# Substitutions in a nanobody against a bacterial PqqD family protein

Our target is a bacterial PqqD family protein: MVAFADRVAVPSHVLVRVLDGESVFLNLETERYFGLDETGTRMWQLLTSLPSIDAVYQQLLAEYEVDADLLRMNLEDLLQRLVTNGLLHVTPNNSGTPPAV

Our starting nanobody, numbered sequentially and not by an antibody scheme: EVQLVESGGGVVQPGGSLRLSCAASGFTIDDYILYWYRQAAGIERELIASIGVFGGTYYVDSVKGRFTISRDNSENTMYLQMNSLRAEDTGLYYCAAHRFRGFYKPEYWGQGTLVTVSS

Predicted complex (target, then binder):
């Protein structure tokens, strides 16, 4: 289960292209393609620009007319799918960012 | 041809149980988020339960603890076990599905199955 305090990163072996508001992922290690529709693409764009999954969740609630608990379940499912396919990496966000040294 | 077909509706006394089924044809449910909606007379259709691809579940507060959603991918079927039924559970029950590539926007709908709870 993904904790919403965490963040995500795209692995270096994953290529992403956005076409007409949808996206295609290619995992260079598995040579498999995976696609997201417009809502999934928006979620991914936010995941790569915001500091936590919770921030993404709150922004999606503001952008879409959707039940909060339903969005949470849908987001968790999609995140789990992306992680399972090696298309995202979940990184813990501790209460403080470790110093660079 | 893509279809969702509900079954298992009927008349039941308060406190009773029913099990609804939603059989899919023309596609496999493996990559779909599945939903149960309910519509009482004169009211807009409301979401009552959902089950994700990895088995995560959602329930509206009025049915938590009484209703259980499940999926059987090998039978290409979703279920709703309804226990401790009440008069306010009366309505037309629809299943719906959307492809697992984004969040909430059902693509396919069933025709509905009627549940009547009355003494």

Every structure and change in binding described here is a computational prediction, not an experimental observation.

## G102L and F103H

We begin with two substitutions in the binder's CDR3, G102L and F103H, and computed binding goes down. In the starting design, our first reference, Gly102 lightly brushes target Asp37, Thr39 and Gly40, while Phe103 nestles among target Thr39, Met43, Tyr64, Leu71 and Asn74. The variant cannot be placed reliably. Leucine may crowd the loop, or histidine may be too polar for that pocket.

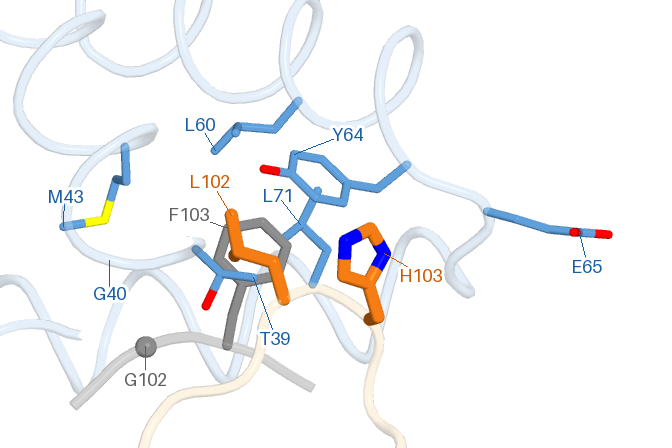
G102L and F103H overlaid on the reference pose, with old side chains gray, new ones orange and target residues, including Thr39, Met43 and Tyr64, blue. Throughout, dashed lines are the polar contacts of just the one model drawn; only those that persist from model to model count as bonds in the text.

## F103E

F103E alone is predicted to impair binding. Phenylalanine fills a largely hydrophobic pocket and makes a backbone hydrogen bond to target Thr39, whereas glutamate yields no dependable pose. Burying a negative charge beside target Met43 and Leu71 is probably costly.

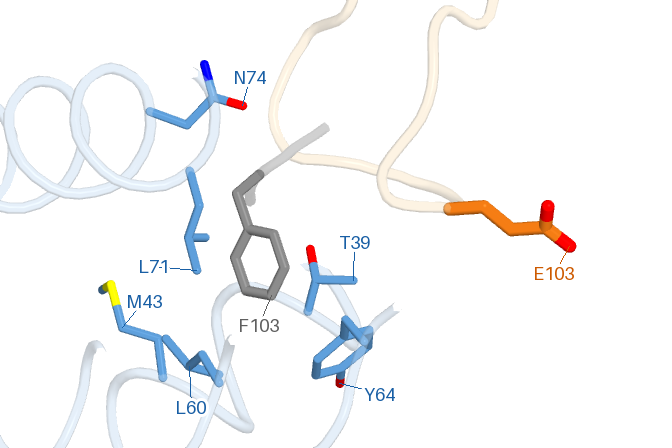
F103E overlaid on the reference pose, among target Thr39, Met43, Tyr64 and Leu71.

## I33L and G52L

Pairing I33L in CDR1 with G52L in CDR2 comes out behind in the prediction. Both original residues only graze the target helix around Met73 and Asp77, and the new contacts are uncertain. Light contact need not mean spare room, though we cannot tell which leucine is responsible.

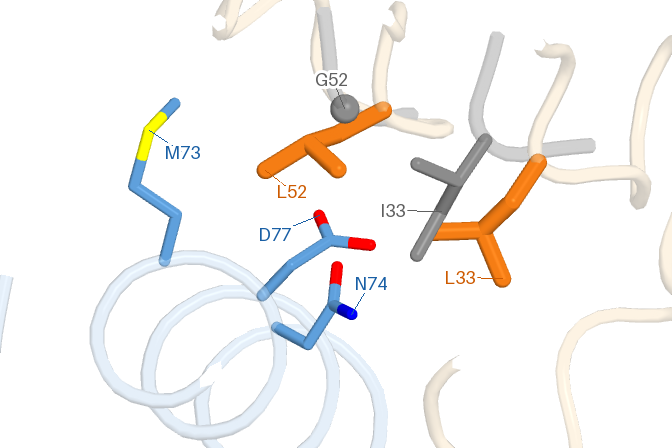
I33L and G52L beside target Met73, Asn74 and Asp77.

## Y58H

With Y58H in CDR2, the nanobody is predicted to bind more weakly. Its Tyr58 lies against target Asp67, Asp69 and Leu70. The variant's placement is unclear, but histidine's smaller, more polar ring plausibly covers that patch less well.

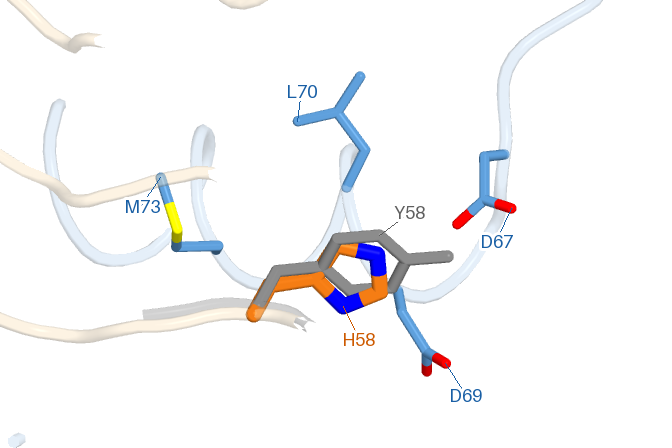
Y58H near target Asp67, Asp69 and Leu70.

## Y58K

At the same position, Y58K has a strongly negative predicted effect. We might expect lysine to suit target Asp67 and Asp69, yet no trustworthy pose emerges. Apparently a flexible, oppositely charged side chain cannot replace the broad face of a ring here.

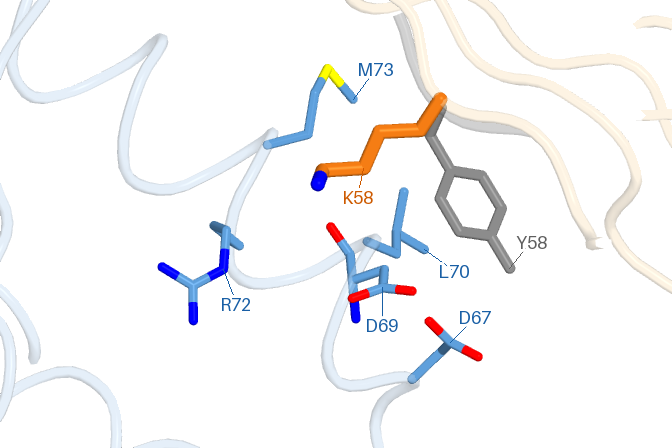
Y58K overlaid on the reference pose, near target Asp67, Asp69, Leu70 and Arg72.

## F100W

Back in CDR3, F100W is predicted to improve binding. Phenylalanine contacts target Asp77, Leu78 and Arg81. Tryptophan gives up Asp77, keeps the others and reaches target Phe34, Leu36 and Leu82, while binder Phe54 gains a backbone hydrogen bond to Asp77. The larger ring seems to fill a hydrophobic space between the target's strand and helix. This variant becomes the reference.

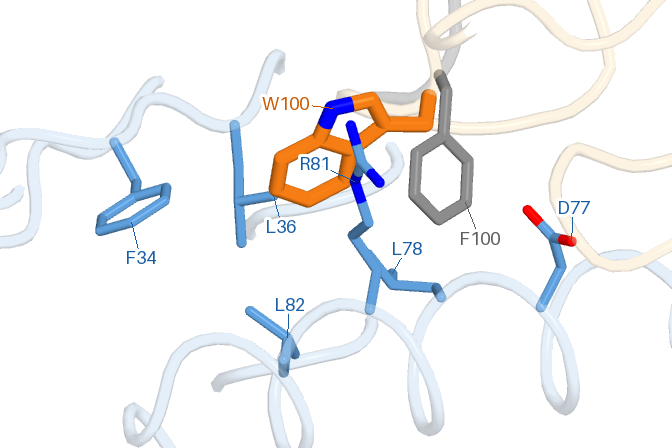
F100W among target Phe34, Leu36, Leu78, Arg81 and Leu82.

## Y58K and Y104H

Combining Y58K with Y104H in CDR3 sends computed binding sharply down. In the reference, binder Tyr104 rests on target Val66 and makes a backbone hydrogen bond to Asn74. Neither new residue can be placed with confidence. The lysine was already damaging in the starting design, so we learn little about the histidine.

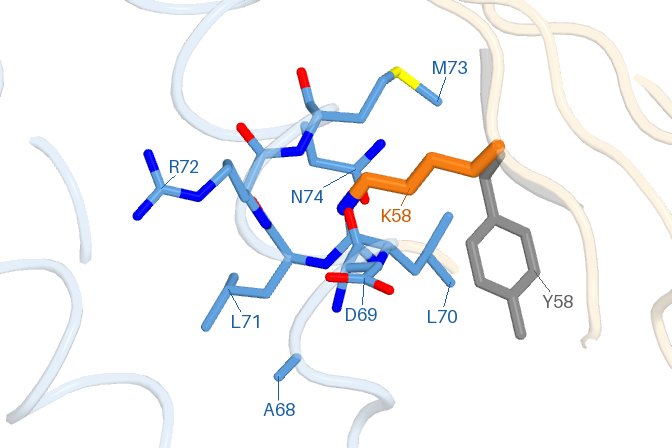
Y58K overlaid on the reference pose, near target Asp69, Leu70 and Met73.

## G102S

The G102S variant is predicted to bind more weakly. Glycine skims target Asp37, Thr39 and Gly40, and with serine the pose becomes uncertain. Even a small side chain may disturb this loop as it stands, since glycine allows backbone shapes that other residues resist.

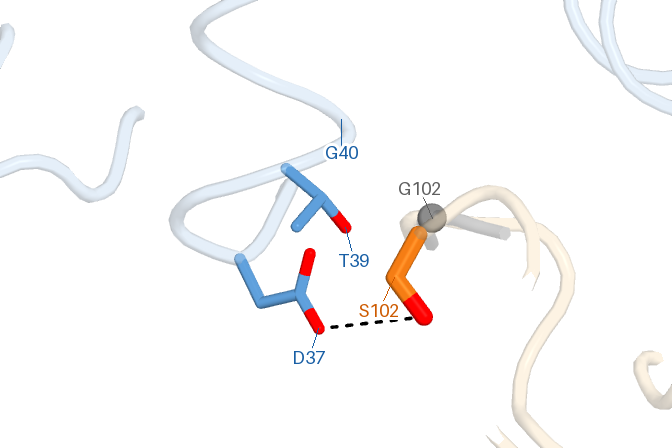
G102S beside target Asp37, Thr39 and Gly40.

## Y58M and G102N

Y58M with G102N comes out far behind in the prediction. The binder loses its ring against target Leu70 and acquires a side chain near target Asp37. With no reliable structure to examine, we can suspect either change or both.

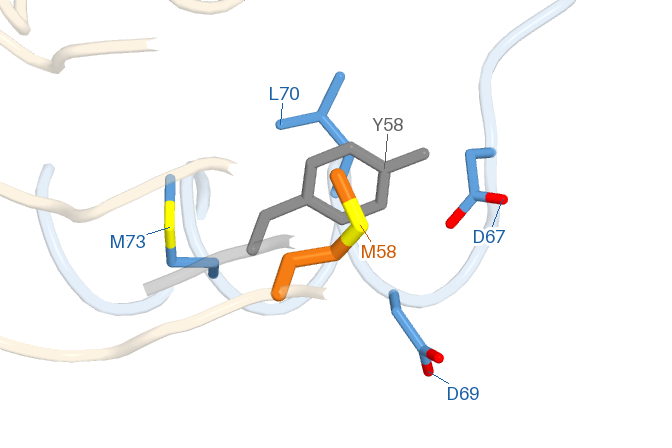
Y58M near target Asp67, Asp69, Leu70 and Met73.

## W100M and F103R

Together, W100M and F103R are predicted to impair binding severely. Both remove CDR3 rings from hydrophobic sites, one around target Phe34 and Leu78, the other around target Met43, Leu60 and Leu71. The new contacts are unresolved, but methionine probably fills less space, and arginine would bring charge into a nonpolar pocket.

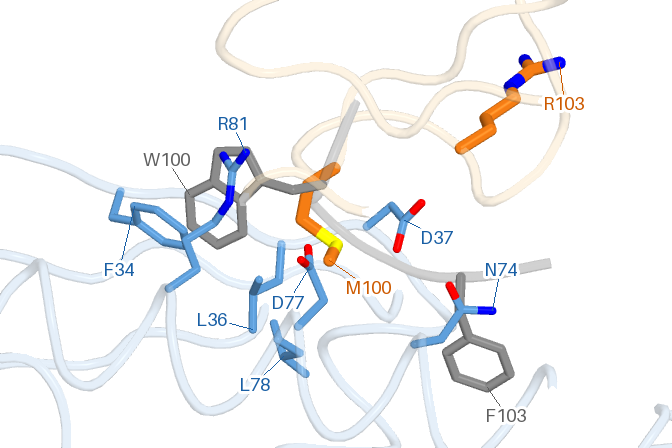
W100M and F103R with target Phe34, Leu36, Asp37, Asn74 and Leu78.

## V53S

With V53S in CDR2, computed binding goes up. Valine offers a backbone hydrogen bond to target Asp77; serine keeps it and adds hydrogen bonds to target Asp77 and Arg81. A hydroxyl appears to suit this charged surface better than a hydrocarbon does. Nearby, binder Asp30 gains a backbone hydrogen bond to Arg81 and binder Ile33 settles against Asp77, although binder Asp31 loses its salt bridge to Arg81. The reference now carries F100W and V53S.

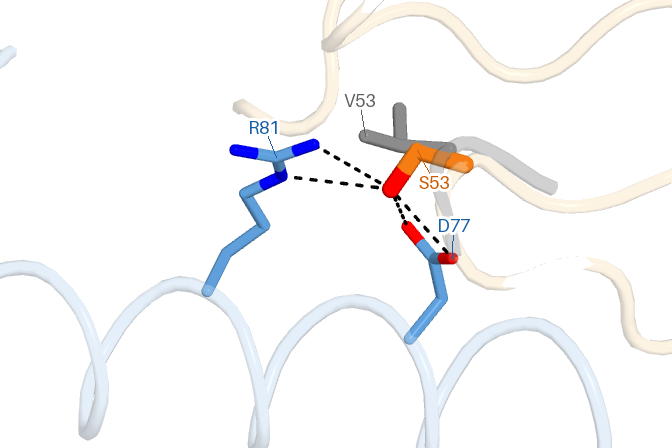
V53S beside target Asp77 and Arg81.

## G52M and F54D

For G52M with F54D, on either side of that serine, the predicted effect is strongly negative. Binder Phe54 lies across target Asp77, Gln80 and Arg81, while Gly52 just reaches target Met73 and Asp77. The variant's pose is uncertain. Aspartate sacrifices the ring and may repel Asp77, and methionine may not fit.

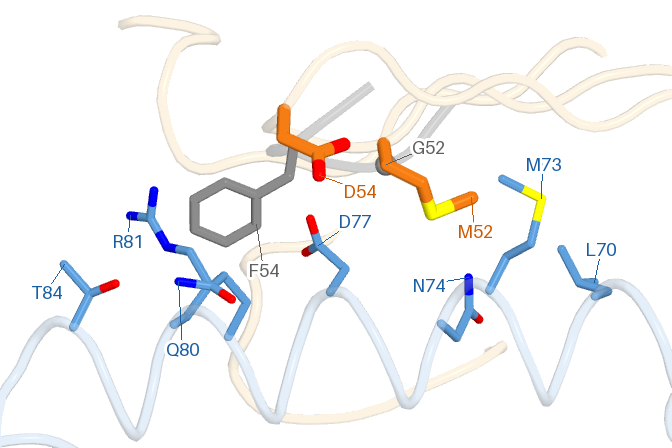
G52M and F54D near target Met73, Asp77, Gln80 and Arg81.

## Y58S

Y58S is predicted to impair binding. Serine still contacts target Asp69 and Leu70, and even hydrogen-bonds to the Leu70 backbone, but loses tyrosine's contact with target Asp67. Binder Asp31 also recovers its salt bridge. These polar gains apparently fail to repay the loss of the ring.

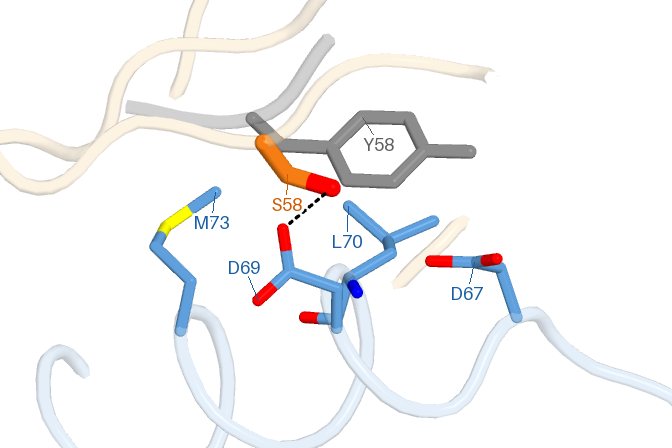
Y58S near target Asp67, Asp69 and Leu70.

## D30N

In CDR1, D30N leaves computed binding about the same. Either residue makes a backbone hydrogen bond to target Arg81, which may be why the side chain matters little. Binder Asp31 regains its salt bridge to Arg81 without evident benefit, and we keep the reference.

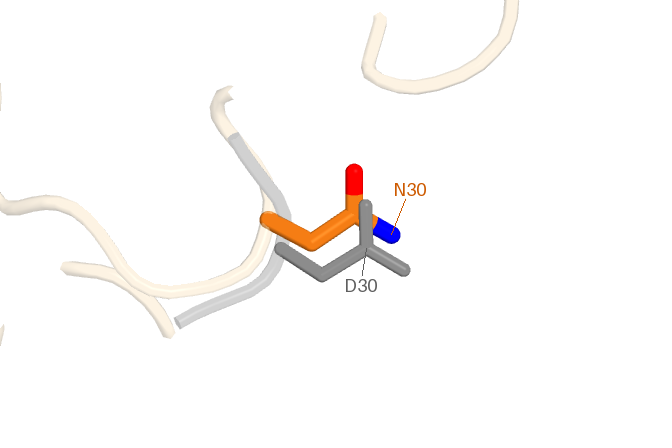
D30N, with no target residue close enough to be drawn.

## Y58F and G102L

The variant with Y58F and G102L is predicted to bind much more weakly. Phenylalanine preserves tyrosine's contacts, but leucine trades glycine's neighbors for a glancing contact with target Gly35. Binder Trp100 loses target Leu36 and Leu82, and binder Phe54 loses its hydrogen bond to target Asp77, although the Asp31 salt bridge returns. This suggests that leucine displaces CDR3, but neither substitution is tested alone.

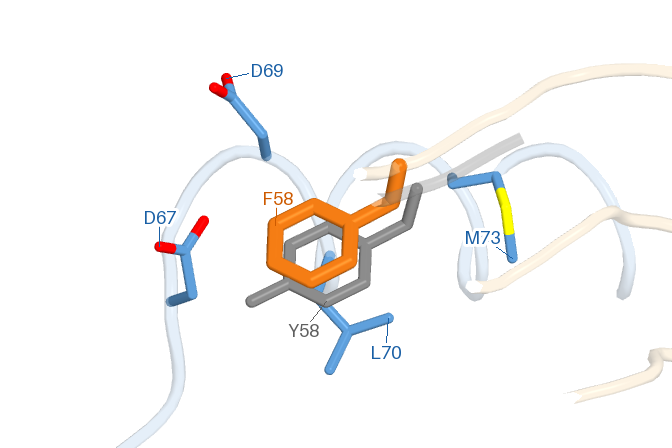
Y58F beside target Asp67, Asp69 and Leu70.

## G102Y

G102Y comes out behind in the prediction. Of glycine's light contacts, tyrosine retains only target Asp37. Meanwhile the binder's Trp100 parts from target Leu82, its Phe103 parts from target Tyr64, and its Tyr104 loses the hydrogen bond to target Asn74. The added bulk seems to unseat its neighbors.

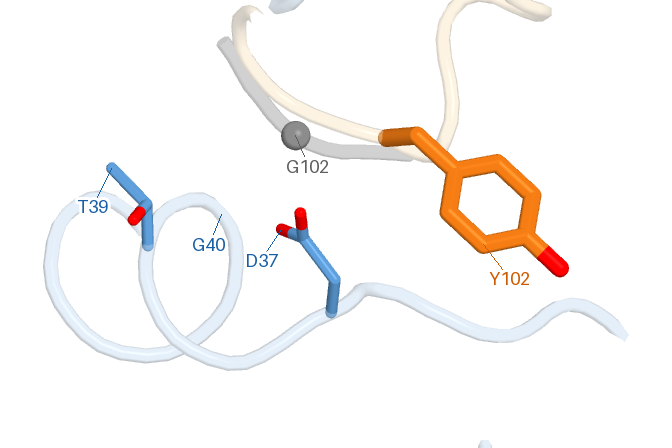
G102Y near target Asp37, Thr39 and Gly40.

## G102S in the V53S background

On the current reference, G102S makes computed binding fall steeply. Serine turns glycine's faint contact with target Asp37 into a hydrogen bond, while binder Trp100 loses target Phe34. The loop may shift, but these contacts do not explain why serine costs more than tyrosine.

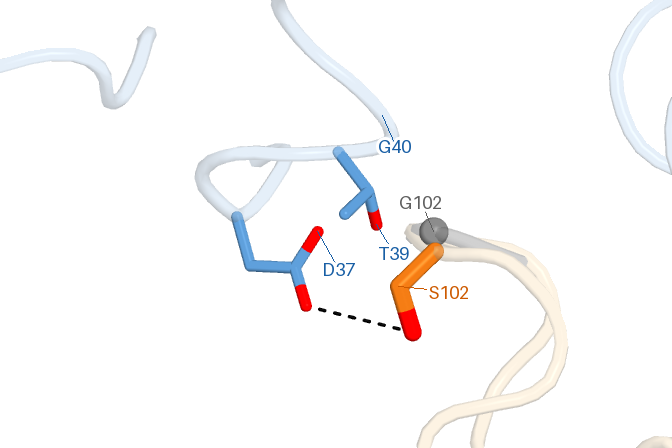
G102S with target Asp37, Thr39 and Gly40.

## G102S and Y104L

G102S together with Y104L comes out ahead in the prediction. Ser102 again hydrogen-bonds to target Asp37. Leu104 exchanges tyrosine's contact with target Val66 and backbone hydrogen bond to Asn74 for packing against target Tyr64, Leu70 and Asn74. Elsewhere, the binder's Tyr35 gains a hydrogen bond to Asn74, its Phe103 reaches target Leu75, and its Lys105 meets target Thr39.

Since serine alone is strongly unfavorable on the same reference, adding leucine reverses the outcome, perhaps by letting the loop seat more closely. Without Y104L alone, we cannot say whether serine now helps or is merely tolerated. Both substitutions enter the reference.

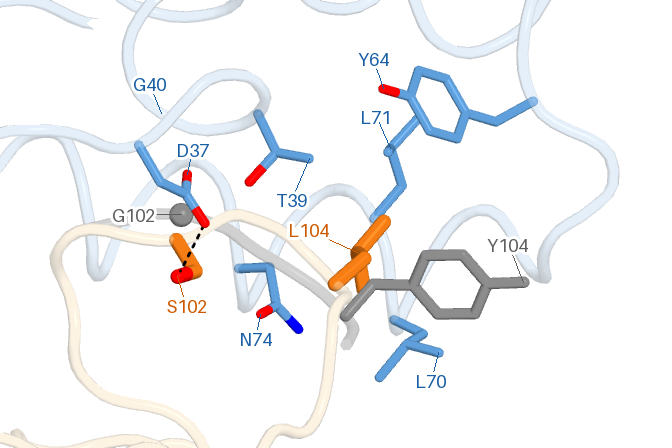
G102S and Y104L with target Asp37, Tyr64, Leu70 and Asn74.

## D31E

For D31E in CDR1, the predicted effect is neutral. Aspartate hardly reaches target Arg81, whereas the longer glutamate lies against it and forms a salt bridge. The cost of shedding water and ordering a flexible side chain may cancel the gain. The reference stays as it is.

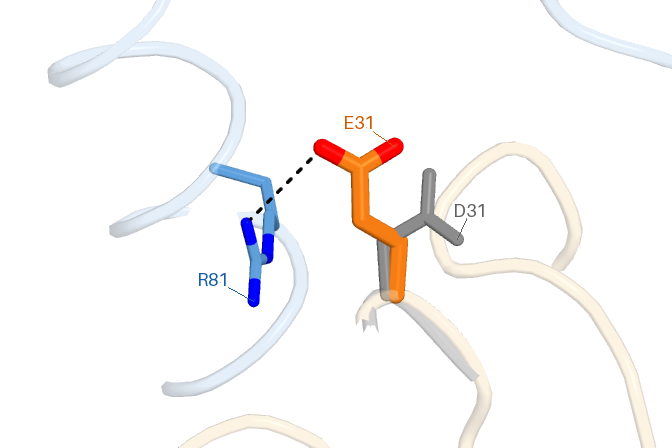
D31E beside target Arg81.

## V53S, F100W, G102S and Y104L together

The best design in the series carries these four substitutions. Its interface is modelled with confidence, and it is predicted to bind far more tightly than the starting nanobody.

Its sequence is: EVQLVESGGGVVQPGGSLRLSCAASGFTIDDYILYWYRQAAGIERELIASIGSFGGTYYVDSVKGRFTISRDNSENTMYLQMNSLRAEDTGLYYCAAHRWRSFLKPEYWGQGTLVTVSS

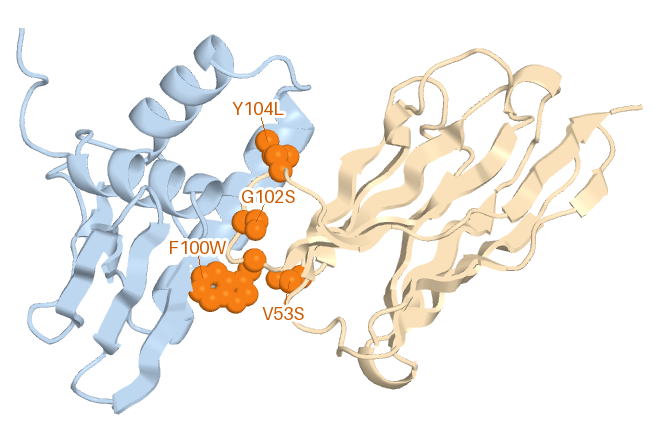
The whole final complex, with the target pale blue, the binder pale orange and the side chains from V53S, F100W, G102S and Y104L as orange spheres.

## What this target wants from a binder

The predictions favor a CDR3 with hydrophobic anchors: tryptophan at binder position 100, spanning target Phe34, Leu36, Leu78 and Leu82, and phenylalanine at 103, in the pocket around target Met43 and Leu71. They also favor leucine at 104 when paired with serine at 102. While 104 remains tyrosine, glycine is the best residue tried at 102.

In CDR2, they favor a small hydrogen-bonding side chain at 53, facing target Asp77 and Arg81, and tyrosine at 58, covering target Asp67, Asp69 and Leu70. Binder Gly52 and Phe54 look worth keeping, though that evidence comes only from paired substitutions.

They argue against charge at 103, against histidine, lysine or serine at 58, and against bulk at 102. A salt bridge from binder position 31 offers little, and a new hydrogen bond is no assurance of tighter predicted binding when it comes with a loss of packing.